# Changing a nanobody against a DUF3293 domain-containing protein

Target, a DUF3293 domain-containing protein: MYAAAHYRVQLPPGPTGSLHTAATTLDLRIGEPHAELARQLSARGHARITLITAHNPFSRPSGATENARRQEQLRATITSAGRPAWPATSGDPDGEWPEEPGFGIPDLPPAIRDHWLEKFEQNAVVECEPPRAPELVWHPRLRSGPGP

Starting nanobody, numbered sequentially along its chain: QVQLQESGGGLVQPGSSLRLSCAASGFTFSDYPMHWVRQAPGKGPEWVSIIAVNGNYANYATSVKGRFSISRDNPSKTLYLQMNSLRPEDSAVYYCARVREEEAPFSLAPPPPYYRGQGTQVTVSS

Folding the sequences together gives this model.
């Protein structure tokens, strides 16, 4: 039985460099509103964060070399679109299963999120728009599938 | 409360077919992607298949693709797995499953924690 998953994201310093926007690491959980995440995003001019990985396409385990290649492709896609790629991981607090790397992307439009879910063959992302709690957002085909 | 009840397993010969069924209750079945997972003795759980909320898209583990077919009937809240060309390595307890979304890792691999039933045993031997 897994312990509850957590998602860790590293936010860079905010534009003013004050202690309230110093670089910080936040731990998020699906279903749990996160007031500090809300404050830290707002201080950086952001309303939403999306956590995404390119590892293990469609939940099929892949080798370390292929996962690293896919993750670099994802990083390059994010930065070529002019967006930050904040380091993130998913894991359990007790270490019962291995950490998986990902990226946190502020203010990712849903259309681009859905396109990247398709491009990188991922079943879901984690997304949070405070004050709502973080939630799992499924690949668009899993929500509505292609019609006839 | 999420309740899932699998049926349709049995002892069969290699090359046979079986159809598994799963009755769901306690949640809005049509709102969730659904899964089949399996667990052989002494092994960890193995993801088998996923189906979209409307049933129009499915995906499979490499080991079963082309042989297994997942489907759902939302009005009857029932999930199915058609298993063709069965092999001894398909022997396992098969579970109908819905992801416990609050506990999922990024990639959903390894298989995440699920709401699941008691399972149905499939044994393929000559």
């Amino acid at each position: 039985m897994y312990a509850a998953a957590h998602y860790r994201v590293q936010l860079p310093p905010g534009p003013t460099g004050s202690l309230h926007t110093a670089a910080t690491t936040l731990d998020l959980r699906i279903g749990e509103p996160h007031a500090e995440l809300a404050r830290q995003l707002s201080a950086r001019g952001h309303a939403r964060i999306t956590l995404i990985t390119a590892h293990n396409p469609f939940s099929r385990p892949s080798g370390a070399t292929e996962n690293a290649r896919r993750q670099e492709q994802l990083r390059a896609t994010i930065t070529s679109a002019g967006r930050p790629a904040w380091p993130a991981t998913s894991g359990d607090p007790d270490g019962e299963w291995p950490e998986e790397p990902g990226f946190g992307i502020p203010d990712l439009p849903p259309a681009i999120r859905d396109h990247w879910l398709e491009k990188f063959e991922q079943n879901a992302v984690v997304e949070c728009e405070p004050p709502r709690a973080p939630e799992l957002v499924w690949h668009p085909r899993l929500r509505s599938g292609p019609g006839p | 409360q999420v309740q899932l009840q699998e049926s349709g397993g049995g002892l069969v010969q290699p090359g046979s077919s079986l159809r598994l069924s799963c009755a769901a209750s306690g949640f809005t079945f049509s709102d969730y992607p659904m899964h089949w997972v399996r667990q052989a003795p002494g092994k960890g759980p193995e993801w088998v298949s996923i189906i979209a909320v409307n049933g129009n898209y499915a995906n499979y583990a490499t080991s079963v693709k082309g042989r297994f077919s997942i489907s759902r009937d939302n009005p009857s809240k029932t999930l199915y797995l058609q298993m063709n060309s069965l092999r001894p390595e398909d022997s396992a307890v098969y579970y109908c499953a819905r992801v416990r979304e609050e506990e999922a890792p990024f990639s959903l691999a390894p298989p995440p924690p699920y709401y699941r039933g008691q399972g149905t045993q499939v044994t393929v031997s000559s």

All structures and all gains or losses in binding are computed predictions, unconfirmed by experiment.

## A52->F

Q: Binder A52, in CDR2, rests against target L142. What happens when it becomes phenylalanine?

A: The mutant ranks far worse, so the starting design remains the parent. No reliable bound arrangement emerges, possibly because the ring needs more room than this contact allows.

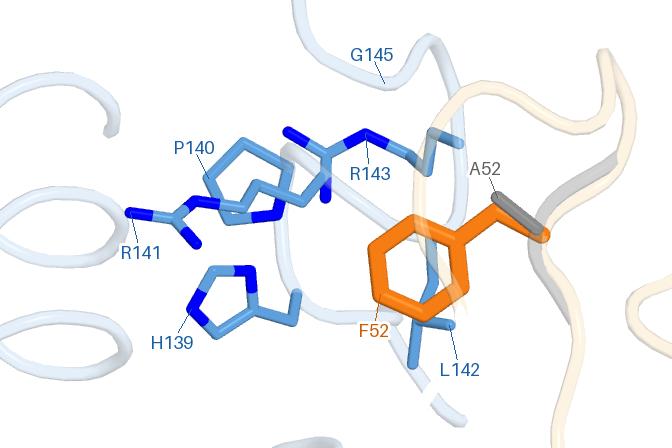
A52->F overlaid on the parent's pose near target R141, L142 and R143, with the old side chain gray, the new one orange and target residues blue. Dashes in these pictures mark polar contacts in a single prediction; the description keeps to bonds found in a majority of the models.

## S107->Y + P112->W + P113->I

Q: In CDR3, S107 hydrogen-bonds to target N56, S59 and E100, P112 has no lasting contact, and P113 touches target Y2. How do larger residues fare?

A: Predicted affinity is much lower, and the changes are dropped. The binder's placement is uncertain. Tyrosine may disrupt serine's polar network, while removing two prolines may loosen the loop.

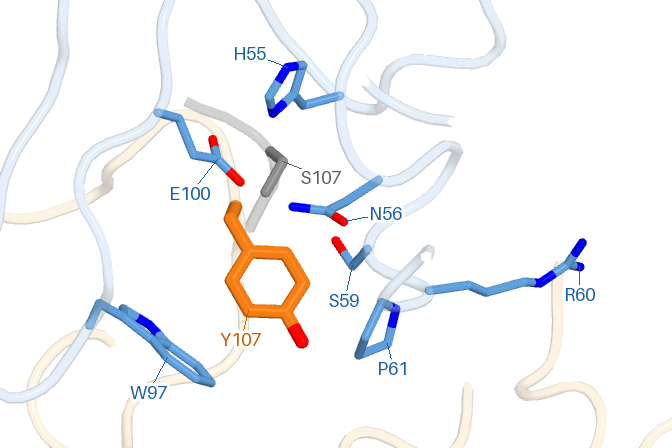
S107->Y with target N56, S59 and E100.

## P110->R

Q: CDR3's P110 only grazes target E100. What does arginine do here?

A: It underperforms in silico, and proline stays. With no dependable model of the complex, contacts cannot explain the loss.

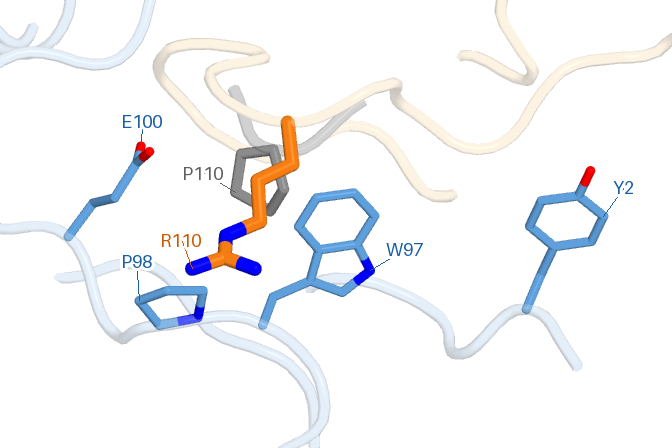
P110->R with target Y2, W97, P98 and E100.

## A52->L + N59->Q + E103->S

Q: In CDR2, A52 meets target L142 and N59 hydrogen-bonds to target R60, while CDR3's E103 brushes target Y2, A4 and A5. What if all three change?

A: This mutant is predicted to bind worse and is set aside. Its contacts are unresolved. Leucine could crowd position 52, as suspected for phenylalanine, but either other change could contribute.

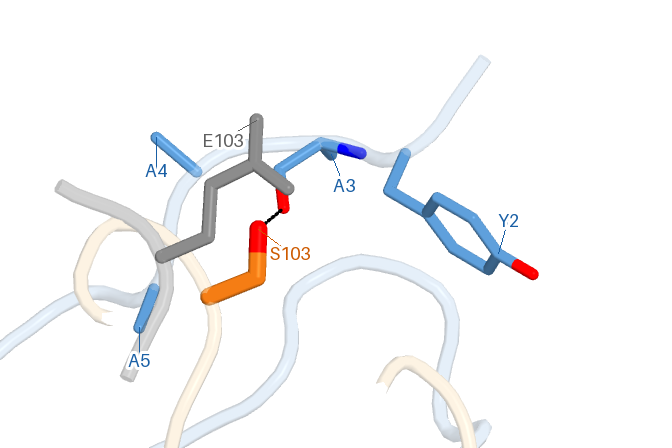
E103->S with target Y2, A3, A4 and A5.

## P105->T + F106->L + P113->F

Q: In CDR3, P105 touches target W97 and P113 touches target Y2. F106 nestles among target residues including Y7, L51 and T53, its backbone hydrogen-bonded to target S90 and E100. How does this trio of changes compare?

A: It outperforms the parent in silico by a wide margin and replaces it. L106 keeps the backbone bonds and newly reaches target I52 and V126, suggesting that a branched aliphatic group suits this largely hydrophobic pocket. T105 lies against target E100, and F113 against target W97. Binder N54 and E101 lose hydrogen bonds to target S144 and W138, respectively. No single change can take the credit.

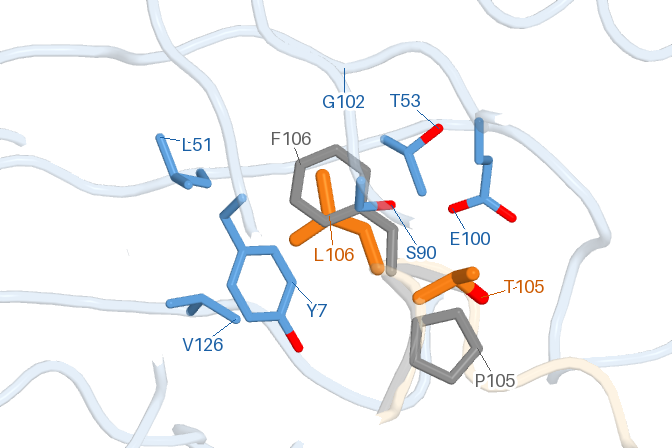
F106->L + P105->T with target Y7, L51, E100 and V126.

## A52->G + V99->I + L106->G

Q: Binder A52 contacts target L142, V99 in CDR3 contacts target W138, and L106 fills the pocket at target Y7 and L51. What follows from two glycines and an isoleucine?

A: Predicted affinity falls sharply, and the parent stands. No convincing complex is found. Glycine at 106 would empty the pocket and make the loop more flexible, a plausible cause among several.

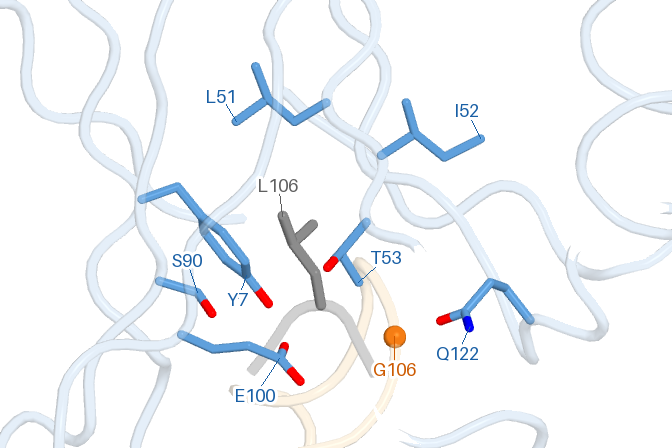
L106->G with target Y7, L51, I52 and T53.

## T105->Y + S107->N

Q: Binder T105 leans on target E100, and S107 hydrogen-bonds to target N56, S59 and E100. How do bigger polar side chains rank?

A: Far worse, so neither is kept. The binding geometry is unclear. Asparagine can form hydrogen bonds, but its extra length may misalign them, and tyrosine may add crowding.

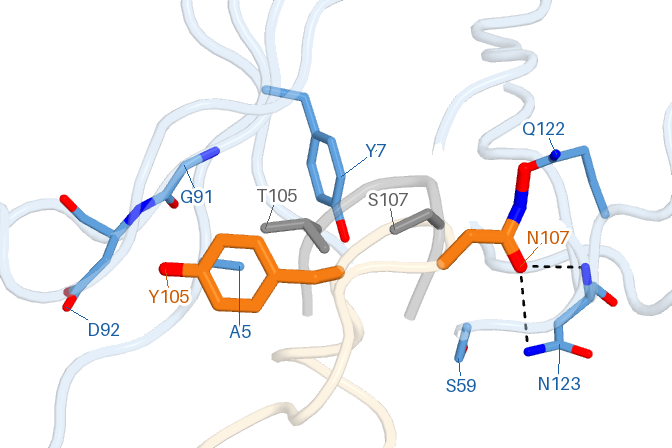
T105->Y + S107->N with target Y7, S59, G91 and D92.

## I51->M + L106->K + S107->E

Q: CDR2's I51 skims target L142, L106 occupies the hydrophobic pocket, and S107 bonds to target N56 and E100. What comes of a methionine and two new charges?

A: Together they are predicted to destabilize the complex severely, and they are discarded. Although the mutant cannot be placed reliably, the parent's geometry suggests two costs: burying lysine among nonpolar groups and bringing glutamate near the negatively charged target E100.

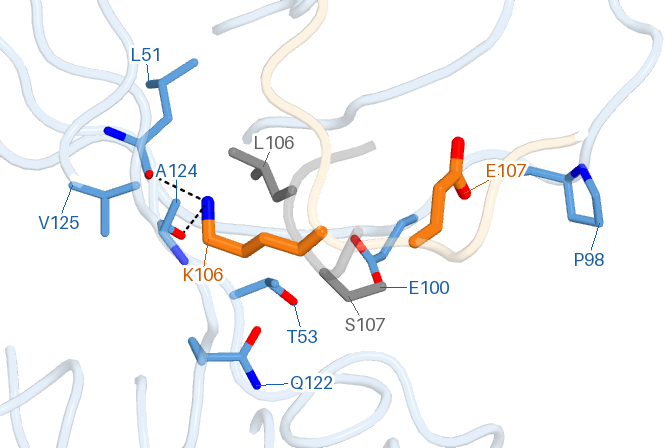
L106->K + S107->E with target L51, T53, E100 and A124.

## P110->R + P112->A

Q: Binder P110 now makes only a glancing contact with target S59, while P112 rests on target W97. What happens when both CDR3 prolines are replaced?

A: The mutant ranks better and becomes the parent. R110 takes over the contact with target W97 as A112 lets go, and binder E102 gains a backbone hydrogen bond to target A5. Arginine's long side chain can lie along an aromatic ring. Since P110->R alone underperformed in the starting design, any benefit probably depends on A112 or the earlier CDR3 changes.

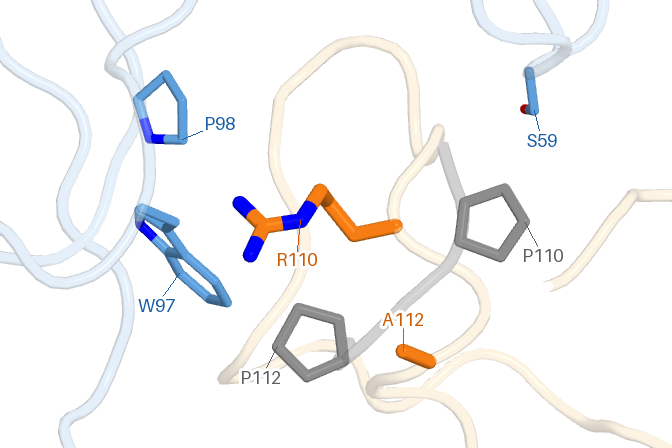
P110->R + P112->A with target S59, W97 and P98.

## S107->Y + L108->R

Q: Binder S107 holds its bonds to target N56, S59 and E100, and neighboring L108 sits against target L136 and W138. How do tyrosine and arginine perform?

A: They underperform badly in silico, leaving the parent in place. No trustworthy pose results. Tyrosine may be too large for serine's site, and arginine would put a charge on a hydrophobic patch.

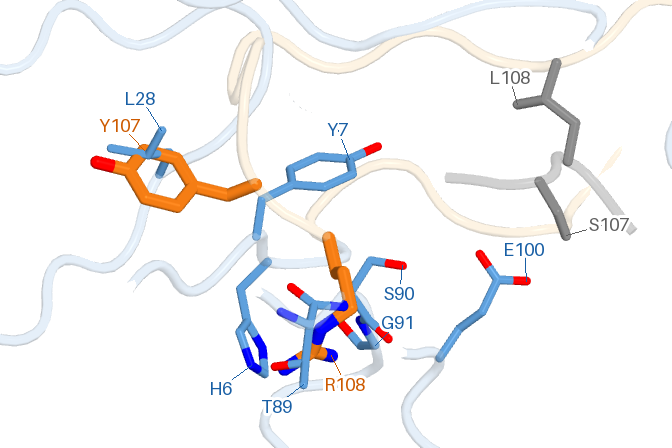
S107->Y + L108->R overlaid on the parent's pose, with target Y7, S90 and E100.

## Y57->F + T105->P

Q: CDR2's Y57 lies against target R141 and L142, and T105 now lightly touches target Y7, S90 and E100. What if both lose their hydroxyl groups?

A: Predicted affinity is lower, so Y57 and T105 stay. F57 keeps tyrosine's contacts and P105 meets target E100, but binder N54 no longer rests against target S144. Proline may restrict the loop unfavorably, though the contacts do not show which change is responsible.

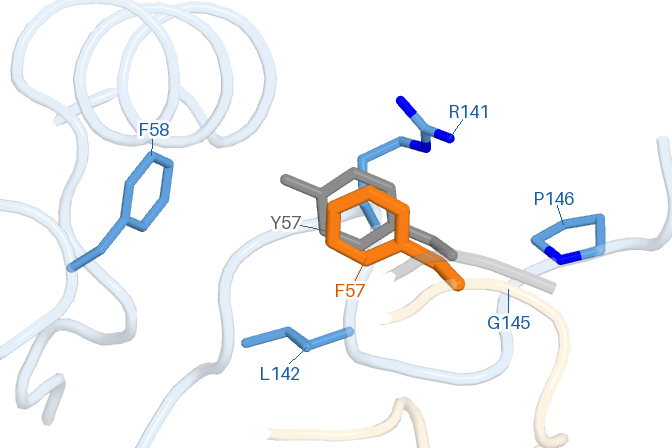
Y57->F with target R141, L142 and P146.

## E103->L

Q: Binder E103 now presses against target Y2. What does exchanging its acidic side chain for leucine do?

A: The mutant is predicted to bind better and is the new parent. L103 retains the contact with target Y2, while binder Y57 picks up target P146 and T105 picks up target S90. A nonpolar side chain probably suits the aromatic ring better than a carboxylate, which is costly to shield from water.

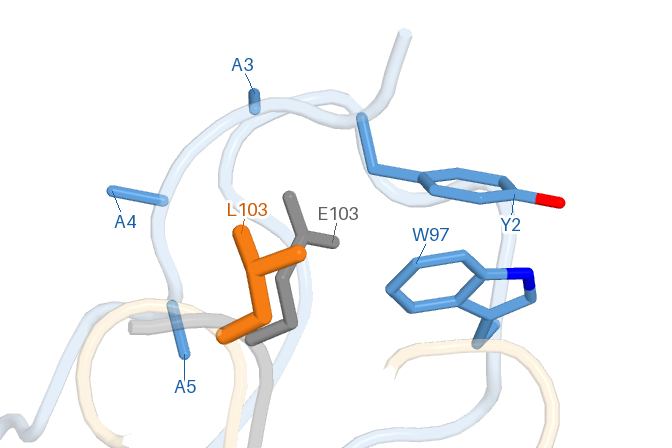
E103->L with target Y2, A4 and W97.

## L106->W + A109->Y

Q: Binder L106 reaches target I52 and V126 within the pocket, and A109 adjoins target N56 and S59. How do two aromatic residues compare?

A: They rank far worse and are not retained. W106 spreads across more of the target and hydrogen-bonds to target L51's backbone, but loses target V126 and the backbone bond to target S90. Y109 trades target N56 for P61, and binder S107, L108 and F113 each lose a contact. The added bulk seems to shift the surrounding loop.

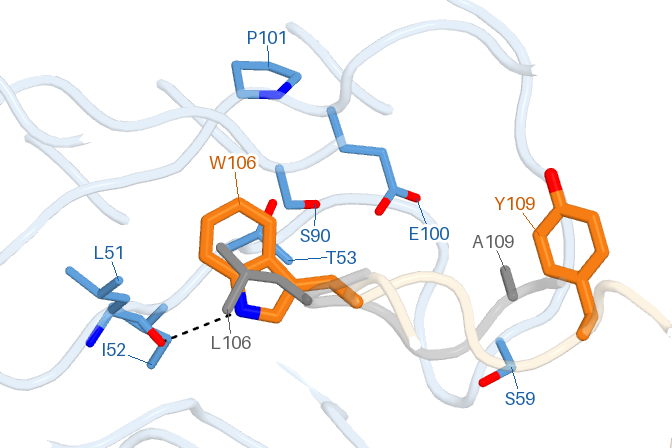
L106->W + A109->Y with target L51, S59, S90 and E100.

## A52->L + E101->D + E102->D

Q: Binder A52 abuts target L142. In CDR3, E101 touches target L136 and E102 shares a backbone hydrogen bond with target A5. What if the alanine grows and both acids shorten?

A: The mutant is predicted to bind much worse, and the parent is kept. Its interface cannot be modelled with confidence. Crowding at 52 is again plausible, and aspartate at 101 may fall short of target L136.

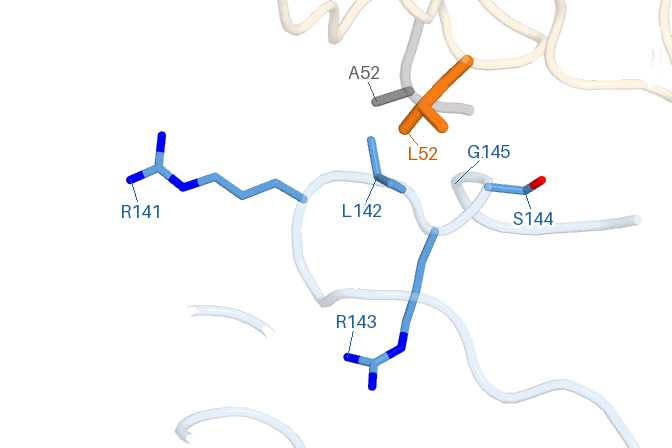
A52->L with target R141, L142 and R143.

## A52->W + N54->V + L108->Q

Q: Binder A52 touches target L142, N54 in CDR2 hydrogen-bonds to target S144's backbone, and L108 covers target L136 and W138. What is the effect of these changes?

A: A large destabilization of the complex is predicted, so none carries forward. With the pose unsettled, the reasons are tentative: tryptophan may not fit, valine has no side-chain hydrogen bond to offer, and glutamine makes a hydrophobic contact polar.

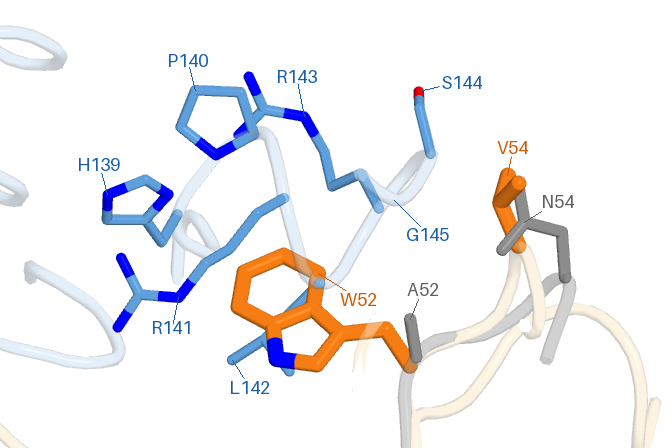
A52->W + N54->V overlaid on the parent's pose, with target L142, R143 and S144.

## F113->M

Q: CDR3's F113 contacts target Y2 and W97. How does methionine fare in its place?

A: Predicted affinity is higher, and the change is kept. M113 itself makes no consistent contact. However, binder L108 gains a backbone hydrogen bond to target S59 and touches target A124, while A109 reaches target W97. Binder R110 gives up a bond to target P98's backbone. Removing the ring may let the rest of the loop settle closer.

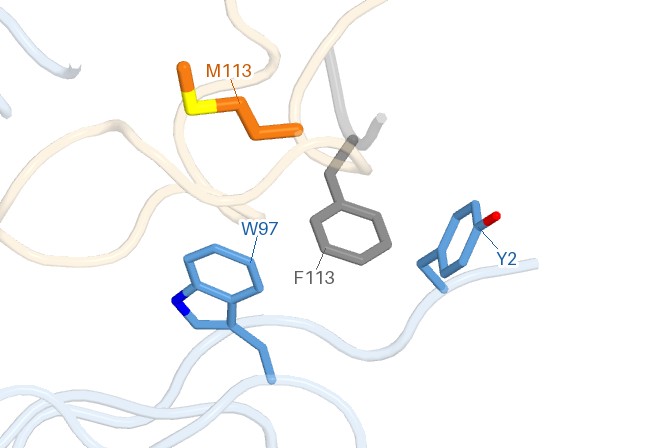
F113->M with target Y2 and W97.

## What this target wants from a binder

The best design carries E103->L + P105->T + F106->L + P110->R + P112->A + P113->M. It ranks far better than the start, with a confidently predicted interface.

Its sequence: QVQLQESGGGLVQPGSSLRLSCAASGFTFSDYPMHWVRQAPGKGPEWVSIIAVNGNYANYATSVKGRFSISRDNPSKTLYLQMNSLRPEDSAVYYCARVREELATLSLARPAMYYRGQGTQVTVSS

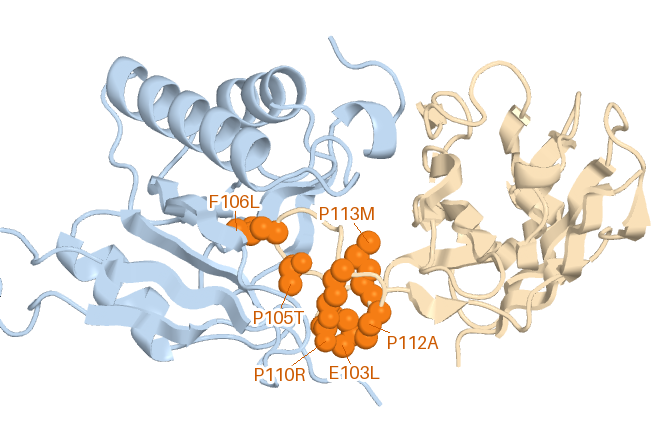
The whole final complex, with the target pale blue, the binder pale orange and side chains that differ from the start as orange spheres.

The predictions favor an interface carried by CDR3: leucine at 106 in the pocket lined by target Y7, L51 and V126, a small hydrogen-bonding serine at 107 beside target N56 and E100, and a hydrophobic 108 against target L136 and W138. Around this core, they favor nonpolar L103 on target Y2 and methionine over phenylalanine at 113, both supported by single changes. Binder T105 and R110, adopted in combinations, end up with a hydrogen bond to target E100 and a salt bridge to target D92, respectively. In CDR2, the favored design keeps small A52 and aromatic Y57 against target L142, with N54 bonding to target S144.

The predictions argue against bulk at binder position 52. They also disfavor glycine, lysine or tryptophan at 106, larger residues at 107, and polar or charged ones at 108, though that evidence comes only from combined changes.